The target is a STAS domain-containing protein from Aeromicrobium.

Target sequence: MQTDFQFSCDPPLAQVRIFGELDPSTTAHLADVLECLATRGCTRVEVDVEEVTYVDESNLRVLRDEQLRLRARGGDLEVVGDSDYHRVVARRAGCADLFPSSLAEDAEPWEGVGS

Starting nanobody (VHH), numbered sequentially along the chain: QVQLQESGGGLVQAGGSLRLSCVASGRTSSGNNVVWFRQAPGKERKFVAAILPHSTFYAESVKGRFTISRDNAKNTVHLQMNSLKPEDTAVYYCHSLDGDTWEEYWGKGTQVTVSS

Modelled complex:
């Protein structure tokens, strides 16, 4: 198998680790994994892309759309293990918000300043 | 509103089979996702199996013994349980989540008892 999904759900927390290529043929399965986790009560999801060697915009949109959906209900989806490659593709796909560290790297670092 | 109703539970000897059904009424677009849970007395509710538009998922403890399937014409999801063990004894619940409204729907549960 060119693409592998490993995940666990210990509500409200889930962890997903993805290996290989995320292309248009994986989009439906990724959506099903995320929906299954949400239905199982996992509303705070960590998605590790460290081993993702290719990602297209459709799979990034699936991740972004789930992130927005979970945030609307007080949860979250956080993508970790991202590389410069993942961030460049996300920026081109209009999904830069998936990677808050890339936004912080492009902006002045003012976290921790009192206001 | 979506309503879910389980049926098919009962008492069965170890090694036997049961087929549970979950009938959904009301909604059409959000009822495609069904998750079965089970809860033994004094234990937390645990995932058993799920059917999504393109995928099925199984808890490791039931892989190869349980099969989830859908009959869209009847808005029914089935859980075929083979090679039953005493540790499968639990109340089985079907559950659905509306992905647009985030509304949760639960059946009332059906008891499965597996005797040795």
């Amino acid at each position: 198998m060119q693409t592998d999904f490993q995940f666990s759900c210990d509500p409200p927390l889930a962890q997903v680790r993805i290996f290989g290529e995320l292309d248009p043929s994986t989009t439906a399965h990724l959506a099903d994994v995320l929906e299954c986790l949400a239905t199982r009560g996992c509303t705070r999801v960590e998605v590790d892309v460290e081993e993702v060697t290719y990602v297209d915009e459709s799979n990034l949109r699936v991740l972004r759309d789930e992130q927005l959906r979970l945030r609307a209900r007080g949860g979250d989806l956080e993508v970790v293990g991202d590389s410069d490659y993942h961030r460049v593709v996300a920026r081109r796909a209009g999904c830069a918000d998936l990677f808050p560290s890339s936004l912080a790297e492009d902006a002045e670092p003012w976290e921790g300043v009192g206001s | 509103q979506v309503q879910l109703q389980e049926s098919g539970g009962g008492l069965v000897q170890a090694g036997g089979s049961l087929r549970l059904s979950c009938v959904a009424s009301g909604r059409t677009s959000s009822g495609n996702n069904v998750v079965w849970f089970r809860q033994a007395p004094g234990k937390e509710r645990k995932f058993v199996a799920a059917i999504l538009p393109h995928s099925t998922f199984y808890a490791e403890s039931v892989k190869g013994r349980f099969t989830i399937s859908r009959d869209n014409a009847k808005n029914t999801v089935h859980l075929q349980m083979n090679s039953l063990k005493p540790e499968d004894t639990a109340v089985y619940y079907c559950h659905s989540l509306d992905g647009d409204t985030w509304e949760e729907y639960w059946g009332k549960g059906t008891q499965v008892t597996v005797s040795s």

All structures, and all judgments of whether a change strengthened, weakened or maintained binding, were computed rather than measured.

## Mutant 1: H54->Y

In CDR2 of the starting nanobody, the first template, H54 lay against target A28 and D32 and made a backbone hydrogen bond to D32. Replacing it with tyrosine gave higher predicted affinity, and this mutant became the template. Y54 kept the same contacts, so they do not explain the gain, although the larger ring may have fitted the helix surface better.

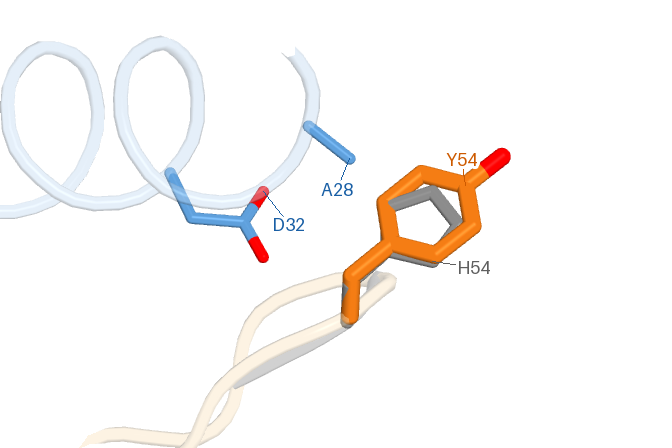
H54->Y beside target A28 and D32, with the old side chain gray, the new one orange and target residues blue. Throughout, dashed lines are the polar contacts of just the one model drawn; the text counts only contacts that most of the models share.

## Mutant 2: A50->F, L52->V, P53->I

Within CDR2, A50 grazed target C36, L52 packed against target D32, E35 and C36, and P53 just reached D32. With all three replaced, predicted affinity was far lower, and the template was kept. No reliable bound structure emerged. Phenylalanine may have crowded the interface or valine left a gap, but the substitutions could not be judged separately.

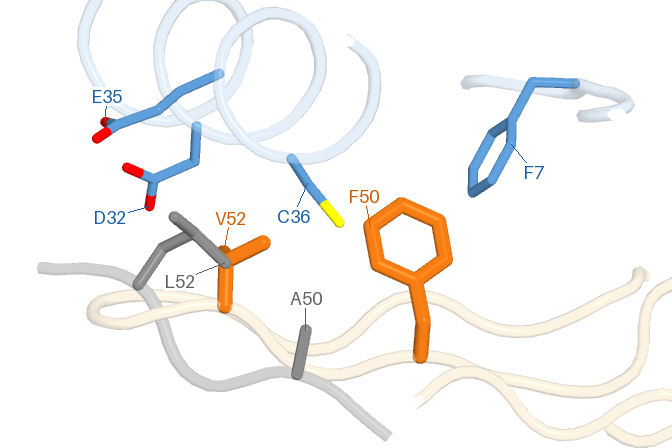
L52->V and A50->F with target F7, D32, E35 and C36.

## Mutant 3: P53->K, Y54->R, W102->G

Binder P53 and Y54 sat by target D32, with Y54 also covering A28, while W102 in CDR3 rested on target A38, R69, L70 and R73. The triple mutant had much lower predicted affinity and was dropped. It could not be placed on the target with confidence. Losing the broad tryptophan ring was a plausible cause, though the new positive charges may also have contributed.

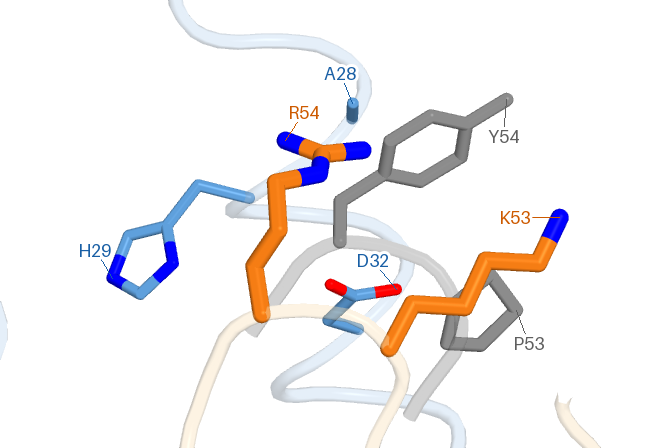
Y54->R and P53->K near target A28, H29 and D32.

## Mutant 4: P53->R

Binder P53, in marginal contact with target D32, was changed to arginine on its own. Predicted affinity fell far below the template's, so proline stayed. Despite their opposite charges, R53 only brushed D32 and formed no salt bridge. In this background, the loop may have lost the rigidity of proline without gaining anything in return.

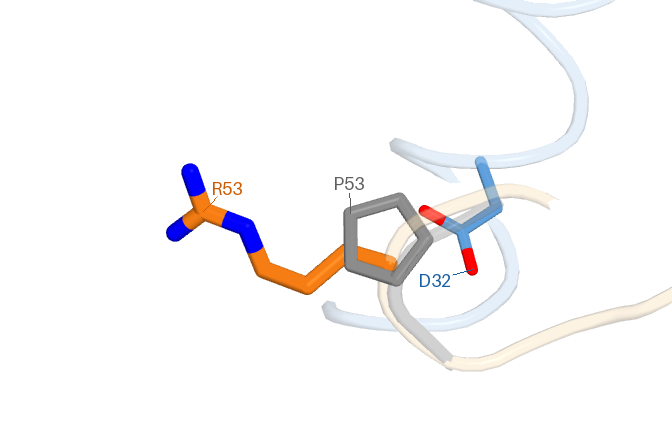
P53->R next to target D32.

## Mutant 5: W102->F

Phenylalanine replaced the CDR3 tryptophan that spanned target A38, R69, L70 and R73. The result was much lower predicted affinity, and W102 was retained. F102 still met R69 and R73 but no longer reached A38 or L70. A single ring was probably too small to cover the nonpolar part of this patch.

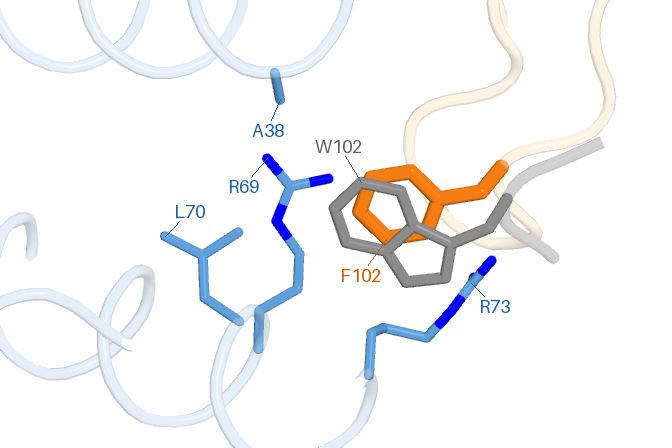
W102->F among target A38, R69, L70 and R73.

## Mutant 6: G99->W

G99 in CDR3 made a backbone hydrogen bond to target R69. Tryptophan here lowered predicted affinity sharply and was not adopted. W99 packed against target E35, A38 and R69, but the hydrogen bond disappeared. Accommodating so large a ring may have strained the loop, showing how added contact can carry a cost.

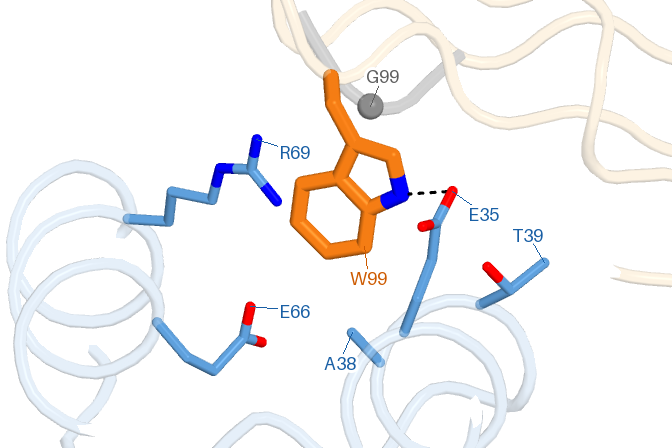
G99->W with target E35, A38, T39, E66 and R69.

## Mutant 7: L97->I

L97 in CDR3, which lay against target A38 and T39, was exchanged for its isomer. Predicted affinity was far lower, leaving the template unchanged. I97 held on to T39 but lost A38. Isoleucine branches closer to the backbone than leucine, so shape seems to have mattered even when size and nonpolar character were preserved.

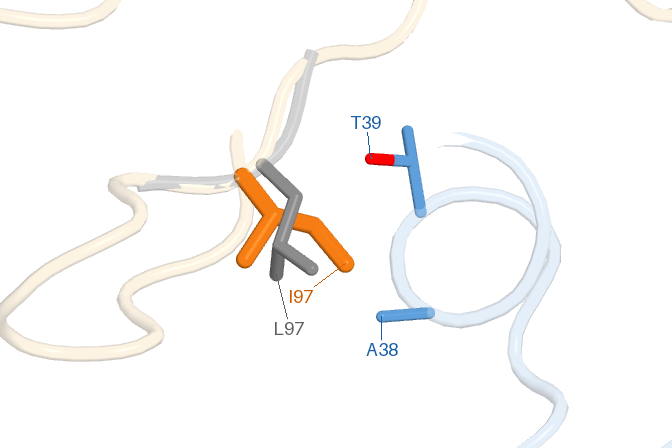
L97->I beside target A38 and T39.

## Mutant 8: N33->K

In the template, N33 of CDR1 made only light contact with target E35. The lysine mutant showed much lower predicted affinity and was set aside. K33 packed against E35 and formed a salt bridge with it, but the nanobody shifted on the target. That shift may have cost more across the interface than the ion pair supplied.

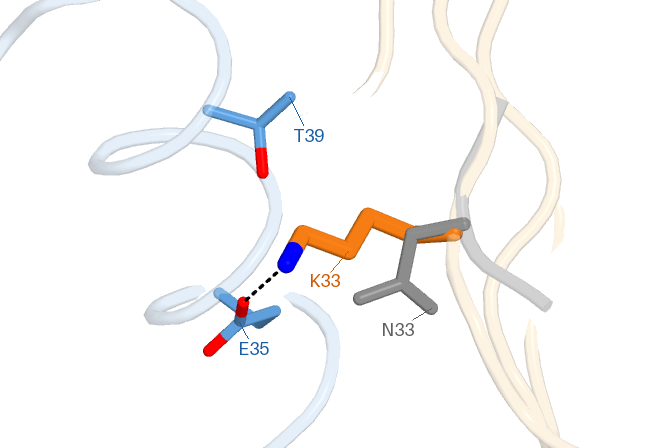
N33->K near target E35 and T39.

## Mutant 9: L52->M, P53->R, G99->I

Binder L52 covered target D32, E35 and C36, P53 skimmed D32, and G99 made its backbone hydrogen bond to target R69. Together the substitutions gave higher predicted affinity, and all three were carried into the new template.

M52 kept the partners of leucine, R53 made a backbone hydrogen bond to D32, and I99 packed against E35 and R69 in place of glycine's hydrogen bond. Elsewhere, binder S30 gained a hydrogen bond to target E35. No single substitution could be credited. Since P53->R had been strongly unfavorable alone, its companions may have let the loops settle differently, or simply outweighed its cost.

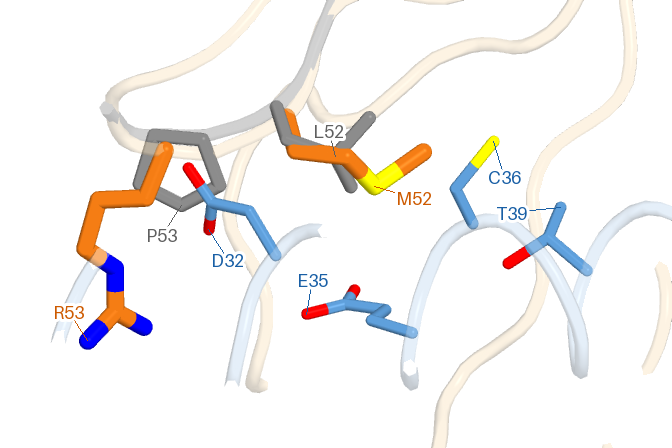
L52->M and P53->R with target D32, E35, C36 and T39.

## Mutant 10: R53->H, H95->Q, L97->H

Binder R53 had a backbone hydrogen bond to target D32. In CDR3, H95 lay against target T39 and hydrogen-bonded to its backbone, while L97 touched A38 and T39. This combination was rejected, its predicted affinity being far lower.

H53 preserved the backbone bond, but Q95 scarcely reached T39. H97 met E35 and T39 and hydrogen-bonded to the latter, yet lost A38. The bond from binder S30 to target E35 also vanished, as did the packing of binder I99. The damage probably centered on CDR3, though no substitution was isolated.

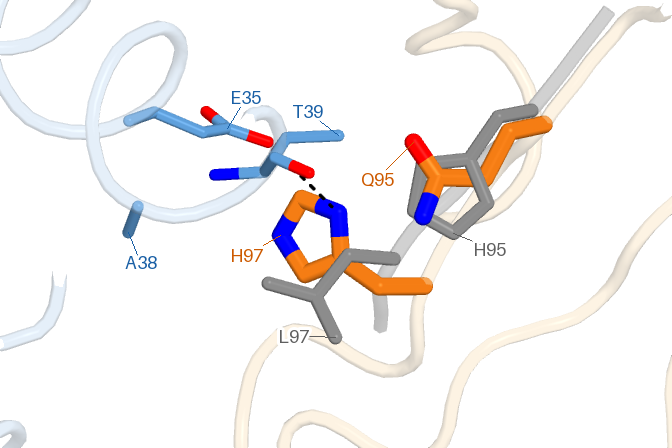
L97->H and H95->Q near target E35, A38 and T39.

## Mutant 11: F57->L

The ring of F57 in CDR2 contacted target F7, H29, D32, V33 and C36. With leucine in its place, predicted affinity was much lower, so phenylalanine remained. L57 reached only V33 and C36. The smaller side chain apparently could not fill a site that suited a broad, flat ring.

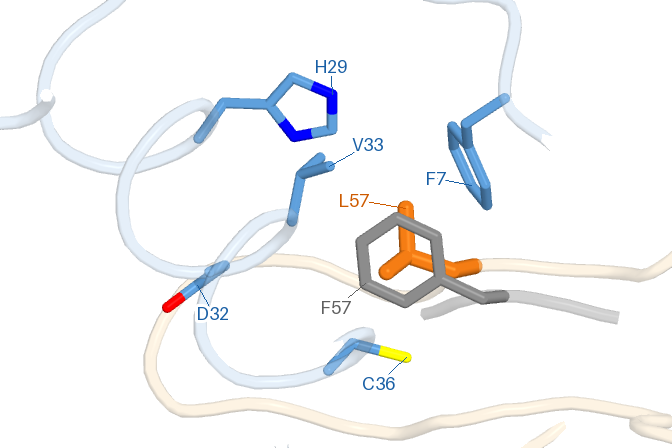
F57->L among target F7, H29, D32, V33 and C36.

## Mutant 12: S96->G, L97->D, T101->P

In CDR3, S96 had no persistent target contact, L97 rested on target A38 and T39, and T101 made a backbone hydrogen bond to target R73. Changing all three drove predicted affinity far lower, and the template stood.

G96 likewise made no lasting contact, D97 touched and hydrogen-bonded to T39 but lost A38, and P101 lost R73. Binder S30 and I99 also parted from target E35, and binder W102 from target A38. Glycine and proline may have reshaped the loop, while aspartate brought charge to a position suited to nonpolar packing.

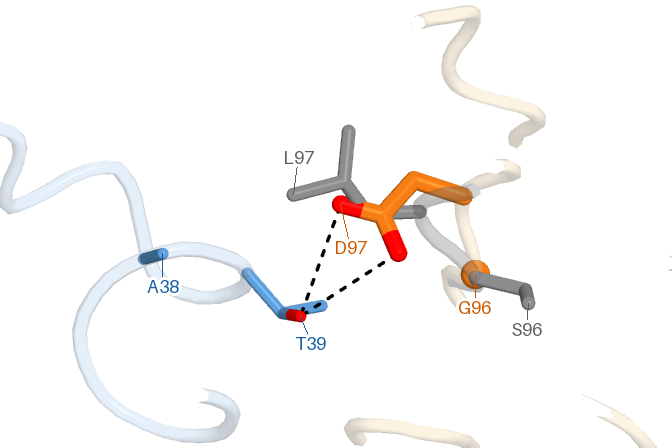
L97->D and S96->G beside target A38 and T39.

## Mutant 13: S55->G

S55 in CDR2 hydrogen-bonded to target H29 and D32, and also engaged D32 through packing and a backbone hydrogen bond. Removing its side chain left predicted affinity much lower, and serine was kept. Only the backbone bond survived in G55. The hydroxyl therefore seemed important, although glycine may also have loosened the loop.

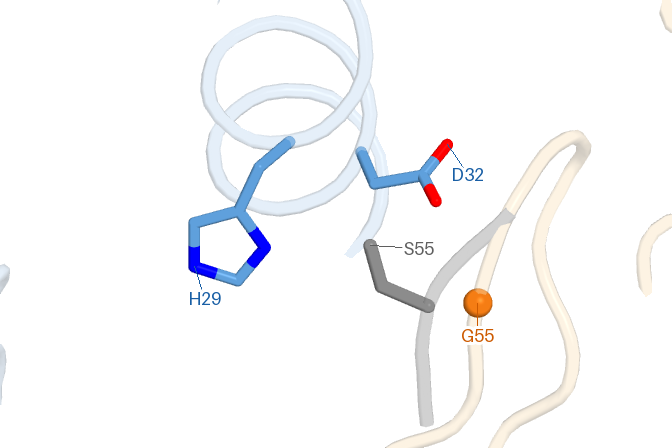
S55->G next to target H29 and D32.

## Mutant 14: L97->V

Binder L97, in contact with target A38 and T39, was shortened to valine. Predicted affinity was lower, and the substitution was not kept. V97 touched only T39, and binder T101 lost its backbone hydrogen bond to target R73. Like isoleucine, valine branches near the backbone and probably lacked the shape to reach A38.

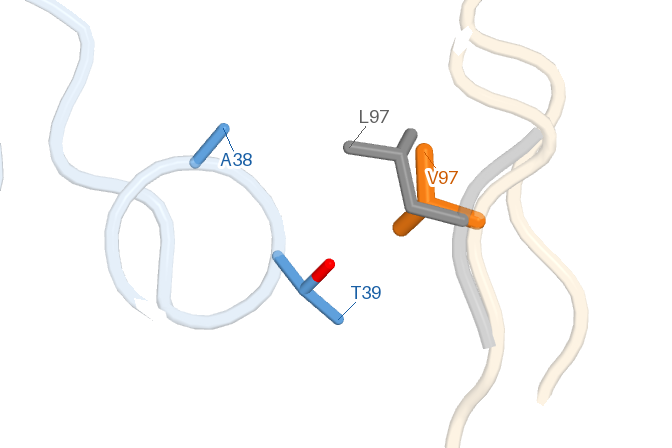
L97->V with target A38 and T39.

## Mutant 15: M52->R

Arginine replaced binder M52, which lay across target D32, E35 and C36. Far lower predicted affinity ruled the mutant out. Its binding position was too uncertain for contacts to be assigned. Although acidic residues were nearby, the bulky charged group may have fitted poorly in a space that accepted nonpolar leucine and methionine.

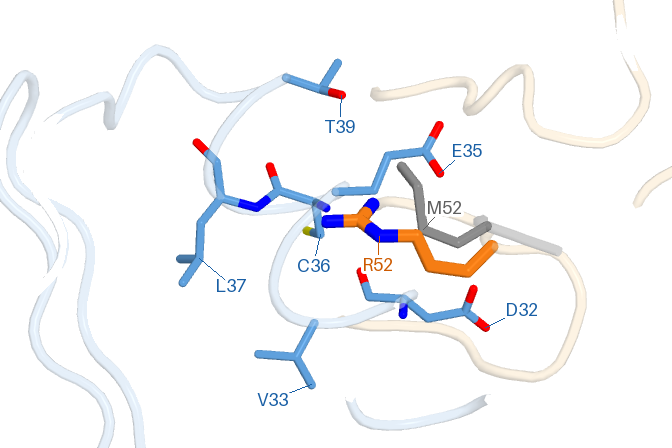
M52->R overlaid on the template's pose, with target D32, V33, E35, C36, L37 and T39.

## Mutant 16: R53->S, S55->K, L97->I

Binder R53 made a backbone hydrogen bond to target D32, S55 bonded to target H29 and D32, and L97 covered target A38 and T39. Predicted affinity came out much lower, and the template was retained. No dependable complex was obtained. The single mutants suggested that losing S55 and L97 both hurt, but their shares here were unknown.

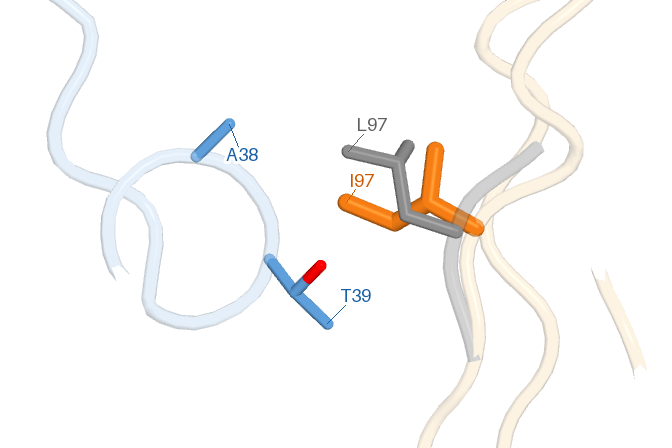
L97->I overlaid on the template's pose, with target A38 and T39.

## The resulting design

The best design was mutant 9, carrying L52->M, P53->R, H54->Y and G99->I. Its predicted affinity was far higher than that of the starting nanobody, and its interface was modelled with confidence.

Final sequence: QVQLQESGGGLVQAGGSLRLSCVASGRTSSGNNVVWFRQAPGKERKFVAAIMRYSTFYAESVKGRFTISRDNAKNTVHLQMNSLKPEDTAVYYCHSLDIDTWEEYWGKGTQVTVSS

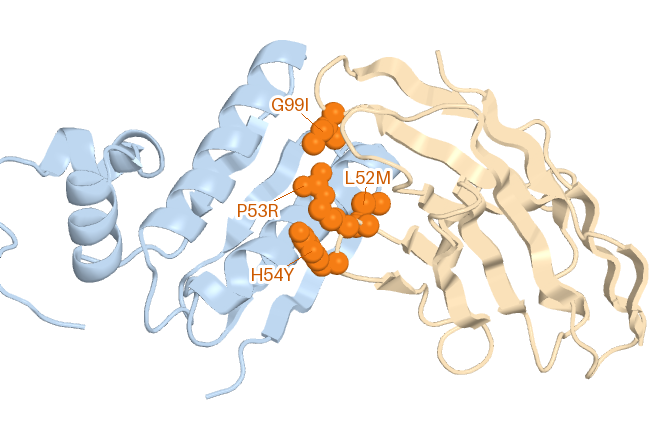
The whole final complex, with the target pale blue, the binder pale orange and side chains that differ from the start as orange spheres.

## What the predictions favored

Along the target helix bearing D32 and C36, the predictions favored a CDR2 with a long nonpolar side chain at 52, tyrosine at 54, a hydrogen-bonding serine at 55 and an aromatic ring at 57. In CDR3 they favored leucine at 97, where every replacement with a reliable structure lost target A38, and tryptophan at 102 to span target A38, R69, L70 and R73. Binder M52, R53 and I99 were supported only as a set.

Binder H95 and V35 met target T39, binder S30 and N33 hydrogen-bonded to target E35, and framework F37 and F47 covered target R40. Of these binder residues, only N33 was varied alone.

The predictions argued against shrinking binder residues 55, 57 or 102, branching near the backbone at 97, and placing tryptophan at 99. They also disfavored adding a positive charge on its own at binder 33, 52 or 53, despite the nearby acidic residues of the target.